The starting design is a 119-residue nanobody modelled against the IFT80/172/WDR35 TPR domain-containing protein from Neoptera. The target sequence may represent a single domain.

Target: MAPSRWDDALRLCRLVKDSTLWACLAAMATHVKDLTTAEEAYAAISETDKVAYIQHIKEIPLHTAQLAEMALLGGNVQDAESTLLQNGLVFRSIIINLNLHNWNRALELAIKHKTHVDTVLFFRKKYLDTFDKPETNHKFLQFKDEVEVNAEKIAHKIDMEYQRELQNG

Starting design: QVQLVESGGGLVQAGGSLRLSCAASGSISSLNVMGWYRQAPGKQRELVATIANRGSTYYADSVKGRFTISRDNAKNTVYLQMNSLKPEDTAVYYCRHFDILLPGARPYWGQGTQVTVSS

In silico complex, binder last:
């Protein structure tokens, strides 16, 4: 949609104050990755969680990571992952799969890129422990005894990944 | 939300010592990394030292042996003992808190405290 049409759509939504129009605008703005418009539209219909999520996205220093998160907000998981991997953002590609509980995919990416296998195992175990469930996934069992999982080391590794983004943004 | 309040900065002569404190309040998780970053005029913010909940630490090479980070989990407070200070340590020192239990979670920053080391 052309920029002037976004402004007109915003003015109409503010004037009419119809929650259905605001919801439509929010969906369209999210699809085209317009953070400012999406934030206002979701705020207008009291979608507090989505507003907080967009505010989080605005703080991401790397534009490519922002685009991937907007794709996730719009439900486009494969687009998000492809965007990250094509731009060398392997850590974030693993993180989005951990957040979505795509355990096999997160492990596959960690093994393929030789990074964060311990991180994936850590979050998998934490998830299963929350539900008091044993590990039954064959791939995870295979790596359980081969890879040391140290929560303190993992905490520092994750912190360092986000520090690198801050420096490169 | 997490709020961070730094204290302990000031003016000190080269070779001297300072101790910085950072008190965290709000929604503090059971697994986080806290630490100190610094930014000198015209330079990028850089890591100084970090500490995880159970005391595991990490130091920048430039401060190893001179700075010691510690934490008091009962008070949600992190300390940076800075010894053998040099003029190049002059910077605004920022406290940082990062909750690692939520992948993609954002860090929180304090407002900063000025450390000035005169020659």
């Amino acid at each position: 949609m052309a920029p002037s049409r976004w402004d007109d759509a915003l003015r109409l939504c503010r004037l009419v104050k119809d929650s259905t129009l605001w919801a439509c605008l929010a969906a369209m703005a999210t699809h085209v990755k317009d953070l400012t418009t999406a934030e206002e539209a979701y705020a207008a219909i009291s979608e507090t969680d989505k507003v907080a999520y967009i505010q989080h996205i605005k703080e991401i220093p790397l534009h490519t990571a922002q685009l991937a998160e907007m794709a996730l907000l719009g439900g486009n998981v494969q687009d998000a992952e492809s965007t990250l991997l094509q731009n060398g953002l392997v850590f974030r590609s693993i993180i989005i799969n951990l957040n979505l509980h795509n355990w096999n995919r997160a492990l596959e990416l960690a093994i393929k890129h030789k990074t964060h296998v311990d991180t994936v195992l850590f979050f998998r175990k934490k998830y299963l422990d929350t539900f008091d469930k044993p590990e039954t996934n064959h791939k995870f069992l295979q790596f359980k005894d081969e890879v040391e999982v140290n929560a303190e080391k993992i905490a520092h590794k994750i912190d360092m990944e986000y520090q690198r983004e801050l420096q490169n943004g | 939300q997490v709020q961070l309040v730094e204290s302990g900065g000031g003016l000190v002569q080269a070779g001297g010592s300072l101790r910085l404190s950072c008190a965290a309040s709000g929604s503090i998780s059971s697994l986080n990394v806290m630490g100190w970053y610094r930014q000198a005029p015209g330079k990028q913010r850089e890591l100084v030292a970090t500490i995880a909940n159970r005391g595991s630490t990490y130091y920048a090479d430039s401060v190893k042996g001179r700075f010691t980070i510690s934490r008091d989990n009962a008070k949600n407070t992190v300390y940076l003992q800075m010894n053998s200070l040099k003029p190049e340590d002059t910077a605004v020192y920022y406290c940082r808190h990062f909750d690692i239990l939520l992948p993609g979670a954002r860090p929180y920053w304090g407002q900063g405290t000025q450390v000035t080391v005169s020659s």

Numbering runs sequentially along each chain rather than by an antibody scheme. The nanobody sits on a group of helices, with CDR2 against target Glu152, His156 and Met160, and CDR1 touching Phe122, Ala155 and Asp159. CDR3 reaches across to target His56 and Phe123 and forms salt bridges with Glu59 and Asp159. All structures and outcomes here are predictions, and none comes from an experiment. Each candidate is built on and compared with the parent sequence, the best design so far.

The first candidate changes CDR2 tyrosine 58, which packs on target Met160, to leucine. By the model, it is about as likely to bind as before, and the parent sequence stays. Leu58 only grazes target His156, and binder Thr50 loses its hydrogen bond to that residue. The aromatic contact with Met160 appears dispensable.

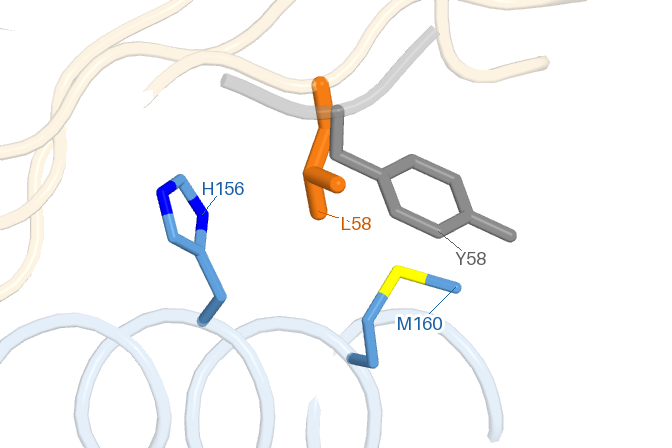
Tyrosine 58 to leucine beside target His156 and Met160, with the old side chain gray, the new one orange and target residues blue. Each close-up shows one of several predicted models, with close polar atoms joined by dashes; the discussion ignores those that don't recur across predictions.

In CDR1, leucine 31 rests on target Phe122 and is changed to glycine. The model makes this candidate far less likely to bind, and it is dropped. No reliable pose emerges. Glycine removes a hydrophobic contact and loosens the backbone, either of which could unsettle the loop.

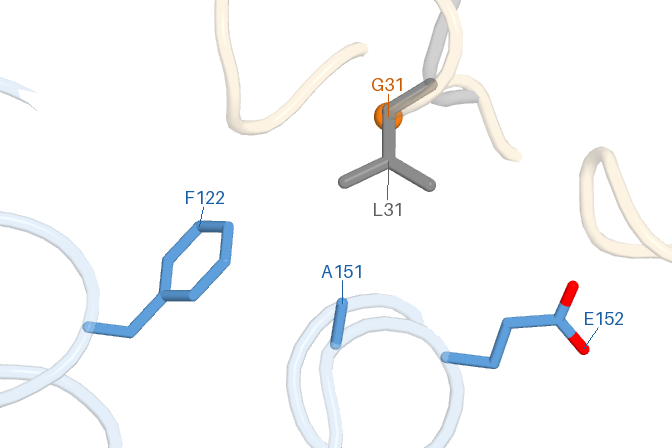
Leucine 31 to glycine, with target Phe122, Ala151 and Glu152.

Changing CDR3 arginine 106 to glycine removes a side chain that lies against target Glu59 and forms a salt bridge with it. Binding becomes less likely in the model, so the arginine stays. The complex cannot be placed with confidence, which suggests that the charge pair helps locate CDR3.

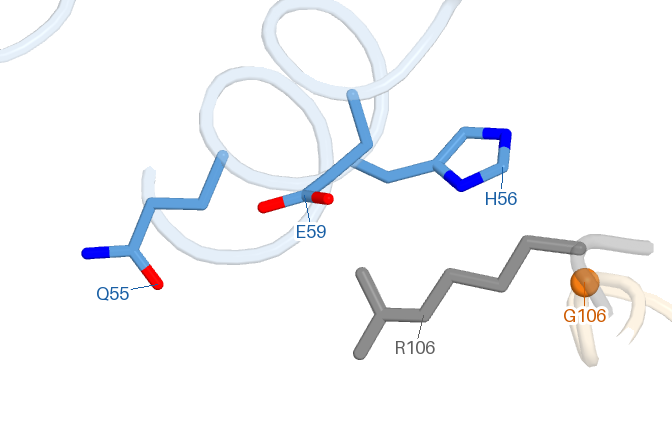
Arginine 106 to glycine, with target Gln55, His56 and Glu59.

Nearby, glycine 104, whose backbone hydrogen-bonds to target His56, is changed to phenylalanine. The candidate is more likely to bind, by the model, and becomes the parent sequence. Phe104 packs on target Tyr53 and His56, while binder Leu102 gains contacts with target Ile95, Leu98 and Phe123. The added ring probably suits its aromatic neighbours and seats the loop better, outweighing the loss of Thr50's hydrogen bond to target His156.

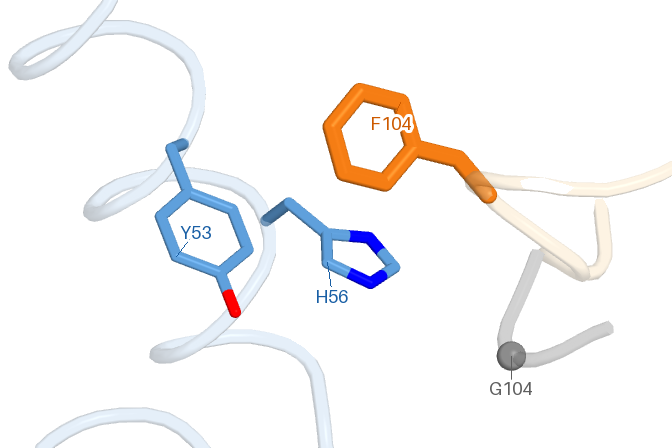
Glycine 104 to phenylalanine, with target Tyr53 and His56 and the old binder superimposed on the new pose.

CDR2 isoleucine 51, which makes only glancing contact with target His156, is changed to phenylalanine. Predicted binding is far less likely, and the change is discarded. The model finds no dependable pose. So small a contact does not explain this, but position 51 usually faces into a nanobody's core, where a ring may not fit.

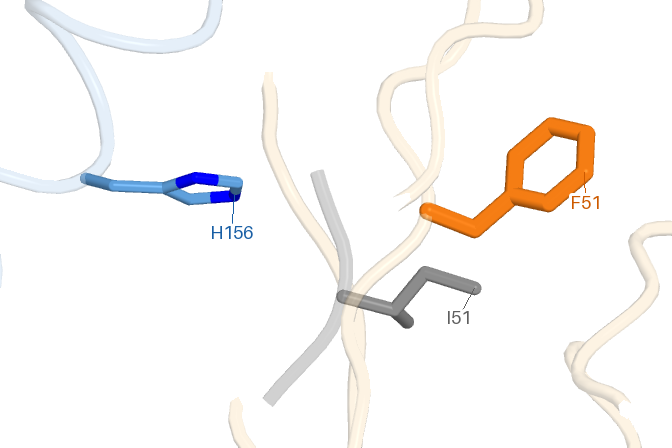
Isoleucine 51 to phenylalanine, with target His156.

Another candidate changes tyrosine 58, still on target Met160, to isoleucine. The model rates it more likely to bind, and Ile58 is carried forward. The new side chain packs on target His156, and binder Arg96 adds a hydrogen bond to the backbone of target Asp159. Isoleucine's branching may fit the histidine better than leucine's, although the two were tried in different parent sequences.

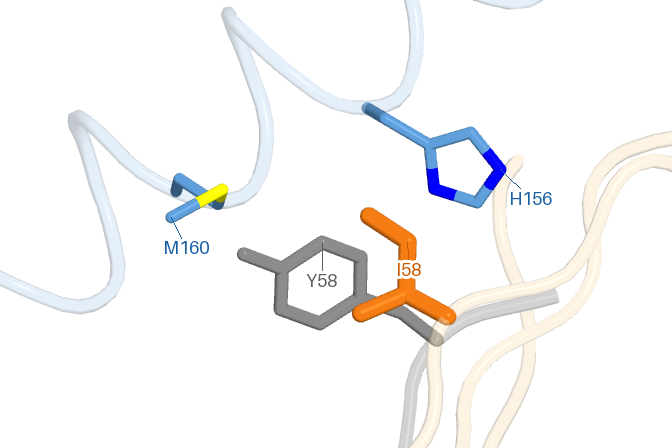
Tyrosine 58 to isoleucine, with target His156 and Met160.

CDR2 asparagine 53 makes a backbone hydrogen bond with target Glu152 and is changed to threonine. The predicted likelihood of binding is essentially unchanged, and the parent sequence stands. Thr53 keeps the bond, which plausibly depends little on the side chain. Binder Leu31 gains target Ala155, while Ser56 loses hydrogen bonds to target Glu152 and His156, and Trp109 leaves target Leu166.

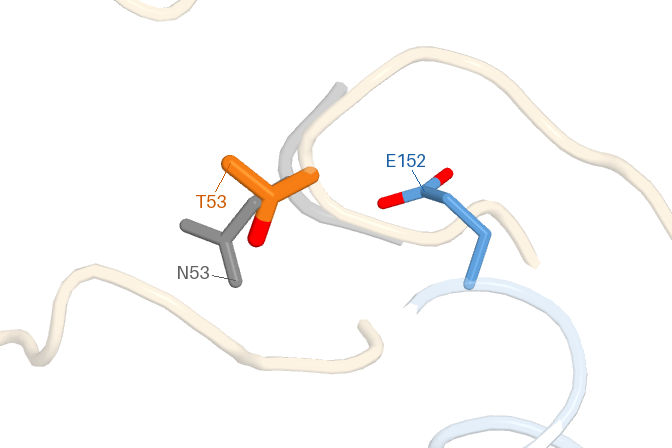
Asparagine 53 to threonine, with target Glu152.

The adjacent alanine 52, tucked against target Glu152 and His156, is changed to threonine. This candidate is less likely to bind, by the model, and is set aside. Thr52 keeps both contacts and adds a hydrogen bond to Glu152, but binder Asn53 and Arg54 lose their backbone bonds to that glutamate. The extra bulk seems to disturb the loop, trading two bonds for one.

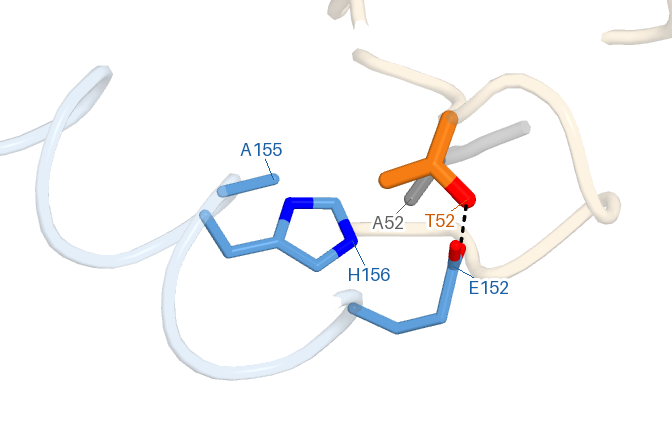
Alanine 52 to threonine, with target Glu152, Ala155 and His156.

Isoleucine 58, packed on target His156, is next changed to histidine. The model judges binding far less likely, and isoleucine is retained. His58 finds no stable partner and the pose shifts. Binder Asn53 and Gly55 lose their backbone bonds to target Glu152, and Leu102 leaves target Ile95. Since tyrosine was tolerated, the difficulty may lie with imidazole's particular polarity rather than with a ring as such.

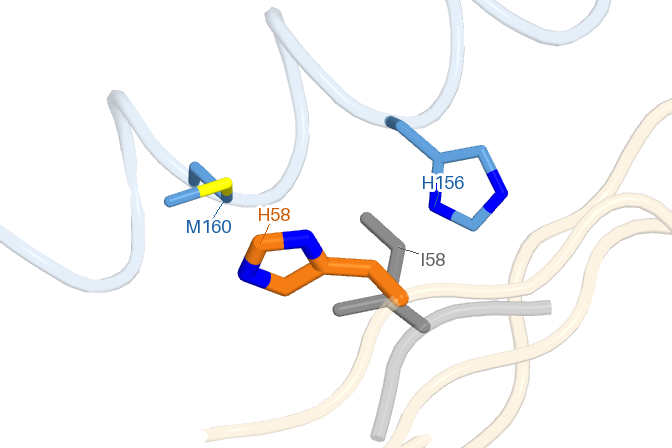
Isoleucine 58 to histidine, with target His156 and Met160.

One candidate combines leucine 31 to isoleucine with CDR3 alanine 105 to isoleucine. The old residues touch target Phe122 and Tyr162, respectively. The pair is far less likely to bind in the model and is not kept. Ile31 contacts target Ala151 instead of Phe122, while Ile105 packs on target Ile95 and Phe123 and makes a backbone hydrogen bond with Tyr162. Binder Asn53, Gly55 and Ser56 all lose backbone bonds to target Glu152. That disruption may explain the result, but this candidate cannot assign it to either change.

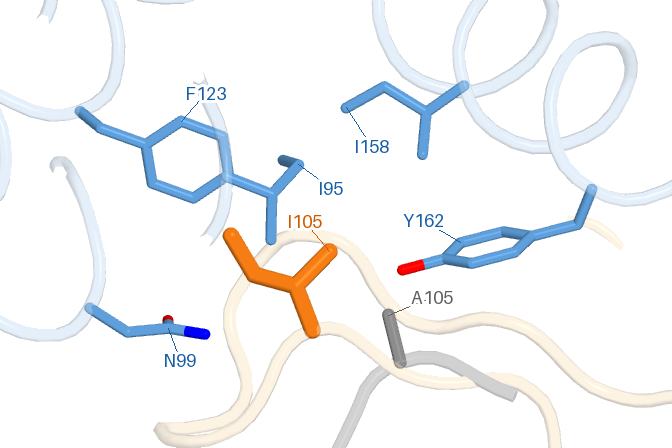
Alanine 105 to isoleucine, with target Ile95, Asn99, Phe123, Ile158 and Tyr162.

Alanine 105 to isoleucine is then paired with CDR3 phenylalanine 98 to leucine. The alanine touches target Tyr162, and the phenylalanine covers Ile158, Asp159 and Tyr162. By the model, binding is more likely, and both changes enter the parent sequence. Each new residue keeps its predecessor's partners, and framework Gln44 and Arg45 reach target Gln167 and Leu166. Shrinking one side chain while enlarging the other may improve their fit around Tyr162, though their contributions are not separated here. The result also casts suspicion on Ile31 in the preceding candidate.

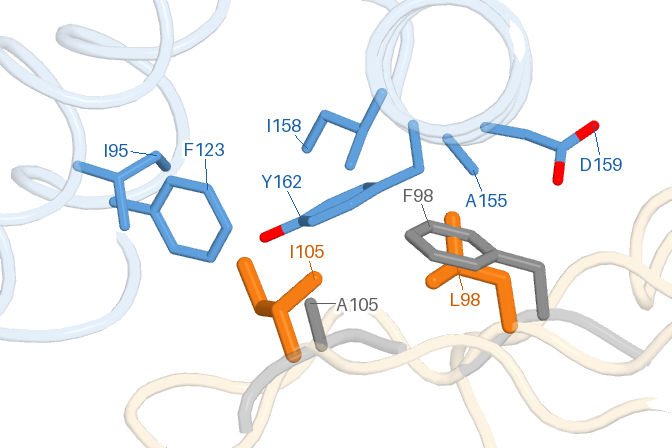
Phenylalanine 98 to leucine and alanine 105 to isoleucine, with target Ile95, Phe123, Ala155, Ile158, Asp159 and Tyr162.

CDR2 arginine 54 lies against target Glu152 and hydrogen-bonds to it through the backbone. It is changed to leucine. The model finds the candidate about equally likely to bind, so the parent sequence remains. Leu54 preserves both interactions, suggesting that a positive charge is unnecessary here despite the acidic neighbour.

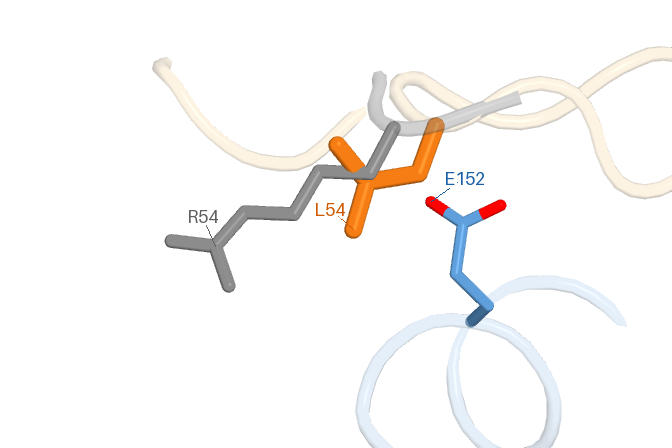
Arginine 54 to leucine, with target Glu152.

Arginine 54 to asparagine is tried together with serine 56 to aspartate. Both old residues contact target Glu152, and the serine hydrogen-bonds to it and to His156 through backbone and side chain. Binding is far less likely, by the model, and neither change is adopted. Asn54 still packs on Glu152 but loses the backbone bond, Asp56 merely brushes His156, and binder Arg106 loses its salt bridge with target Glu59. Repulsion between Asp56 and Glu152 is a plausible cause, though Asn54 may contribute.

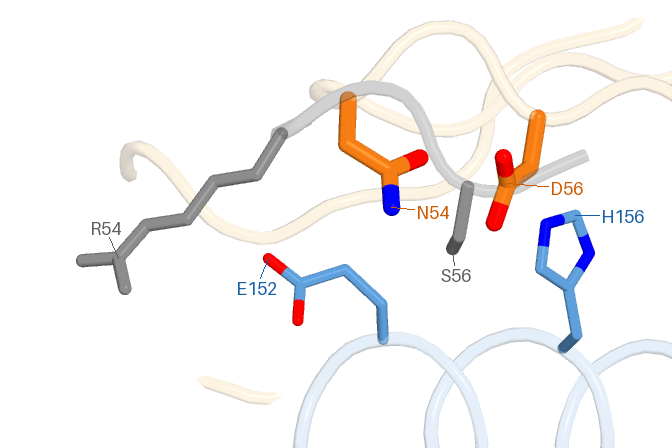
Arginine 54 to asparagine and serine 56 to aspartate, with target Glu152 and His156.

Glycine 55, at the fringe of target Glu152, is changed to asparagine. The modelled chance of binding holds level, and the glycine stays. Asn55 is just as peripheral, while binder Leu31 adds contacts with target Ala151 and Ala155. The side chain probably has room because it stays largely outside the interface.

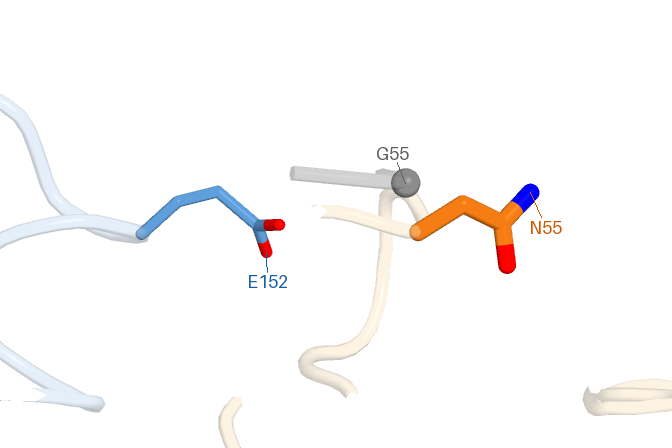
Glycine 55 to asparagine, with target Glu152.

A further candidate changes alanine 52 to lysine and serine 56 to leucine. Both old residues sit against target Glu152 and His156, with the serine supplying hydrogen bonds. It is less likely to bind, according to the model, and is dropped. Lys52 hardly reaches His156, Leu56 has no consistent contact, and binder Leu31 and Val33 lose target Phe122 and Ala155, respectively. Crowding and the missing hydroxyl are both possible causes.

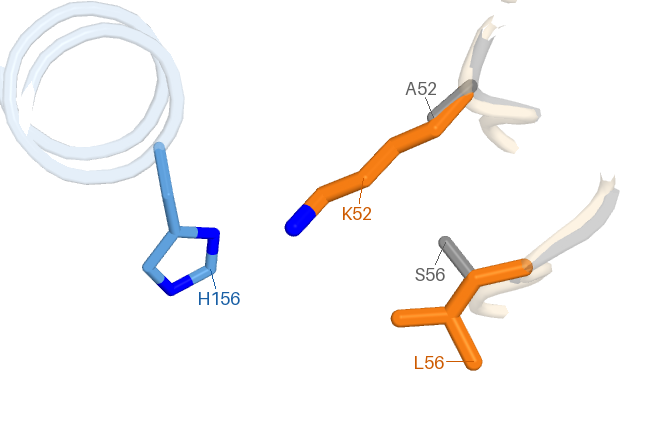
Alanine 52 to lysine and serine 56 to leucine, with target His156 and the old binder superimposed on the new pose.

CDR3 proline 107, which rests on target Tyr162, is changed to glutamine. The model makes this candidate more likely to bind, and it becomes the parent sequence. Gln107 keeps the same partner. Binder Leu31 gains target Ala151 and Ala155, and Tyr37 hydrogen-bonds to target Gln163, while the Gln44 and Arg45 contacts disappear. The local contact does not explain the gain, but removing proline's backbone constraint may let the nanobody settle differently.

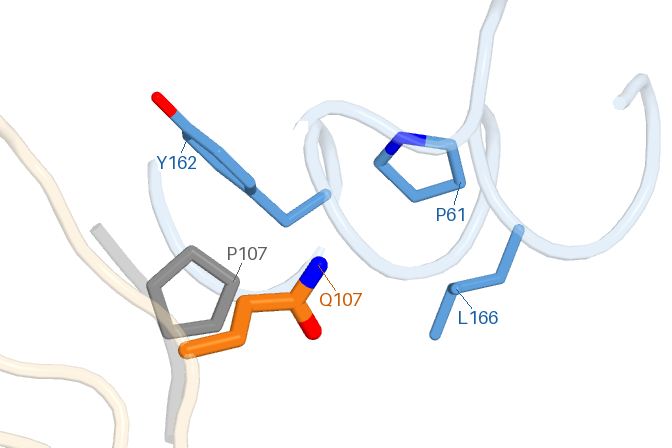
Proline 107 to glutamine, with target Pro61, Tyr162 and Leu166.

Isoleucine 105, now packed on target Ile158 and Tyr162, is changed back to alanine. Predicted binding becomes less likely, and isoleucine stays. Ala105 reaches only Tyr162, binder Phe104 leaves target His56, and Leu31 loses target Ala151 and Ala155. This single change shows that Ile105 contributes in this parent sequence, probably by filling hydrophobic space and supporting the loop.

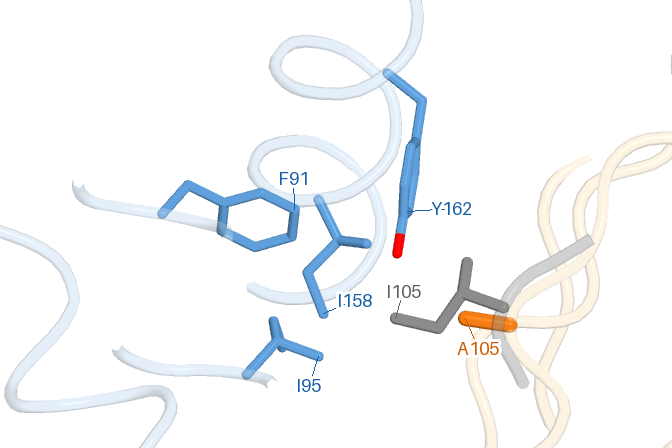
Isoleucine 105 to alanine, with target Phe91, Ile95, Ile158 and Tyr162.

The best design overall is the candidate that introduced Gln107, which also carries Ile58, Leu98, Phe104 and Ile105. By the model, it is far more likely to bind than the starting design, and its interface is predicted with confidence.

Final design: QVQLVESGGGLVQAGGSLRLSCAASGSISSLNVMGWYRQAPGKQRELVATIANRGSTIYADSVKGRFTISRDNAKNTVYLQMNSLKPEDTAVYYCRHLDILLPFIRQYWGQGTQVTVSS

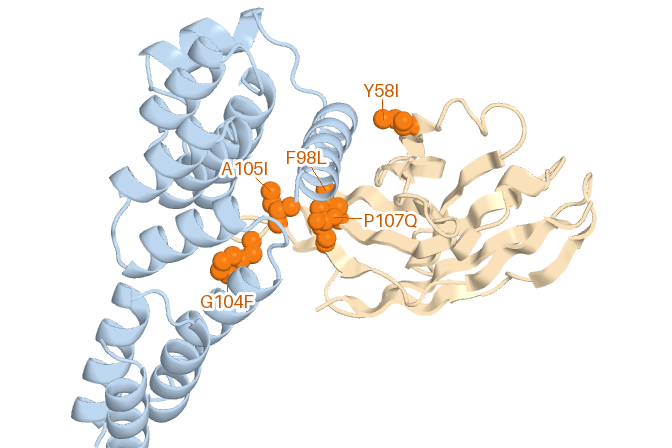
The final complex, with the target pale blue, the binder pale orange and side chains that differ from the start as orange spheres.

The predictions favor a hydrophobic CDR3 flanked by charge pairs. Binder Leu98, Ile100 and Ile105 cover the surface around target Ile158 and Tyr162, Leu102 meets target Ile95, Leu98 and Phe123, and an aromatic ring at binder position 104 suits target Tyr53 and His56. Arginines at 96 and 106 pair with target Asp159 and Glu59, and glutamine is preferred to proline at 107. In CDR1, leucine at 31 is favored against target Phe122.

At target Glu152 and His156, the predictions favor a compact CDR2 that preserves its backbone hydrogen bonds, with a small alanine at 52, serine at 56 and isoleucine at 58. Positions 53, 54 and 55 each tolerate the single change tried. The model disfavors glycine at 31 or 106, phenylalanine at 51, added bulk at 52, histidine at 58 and alanine in place of Ile105. Isoleucine at 31 and aspartate or leucine at 56 also look unfavorable, although each was tried only alongside another change.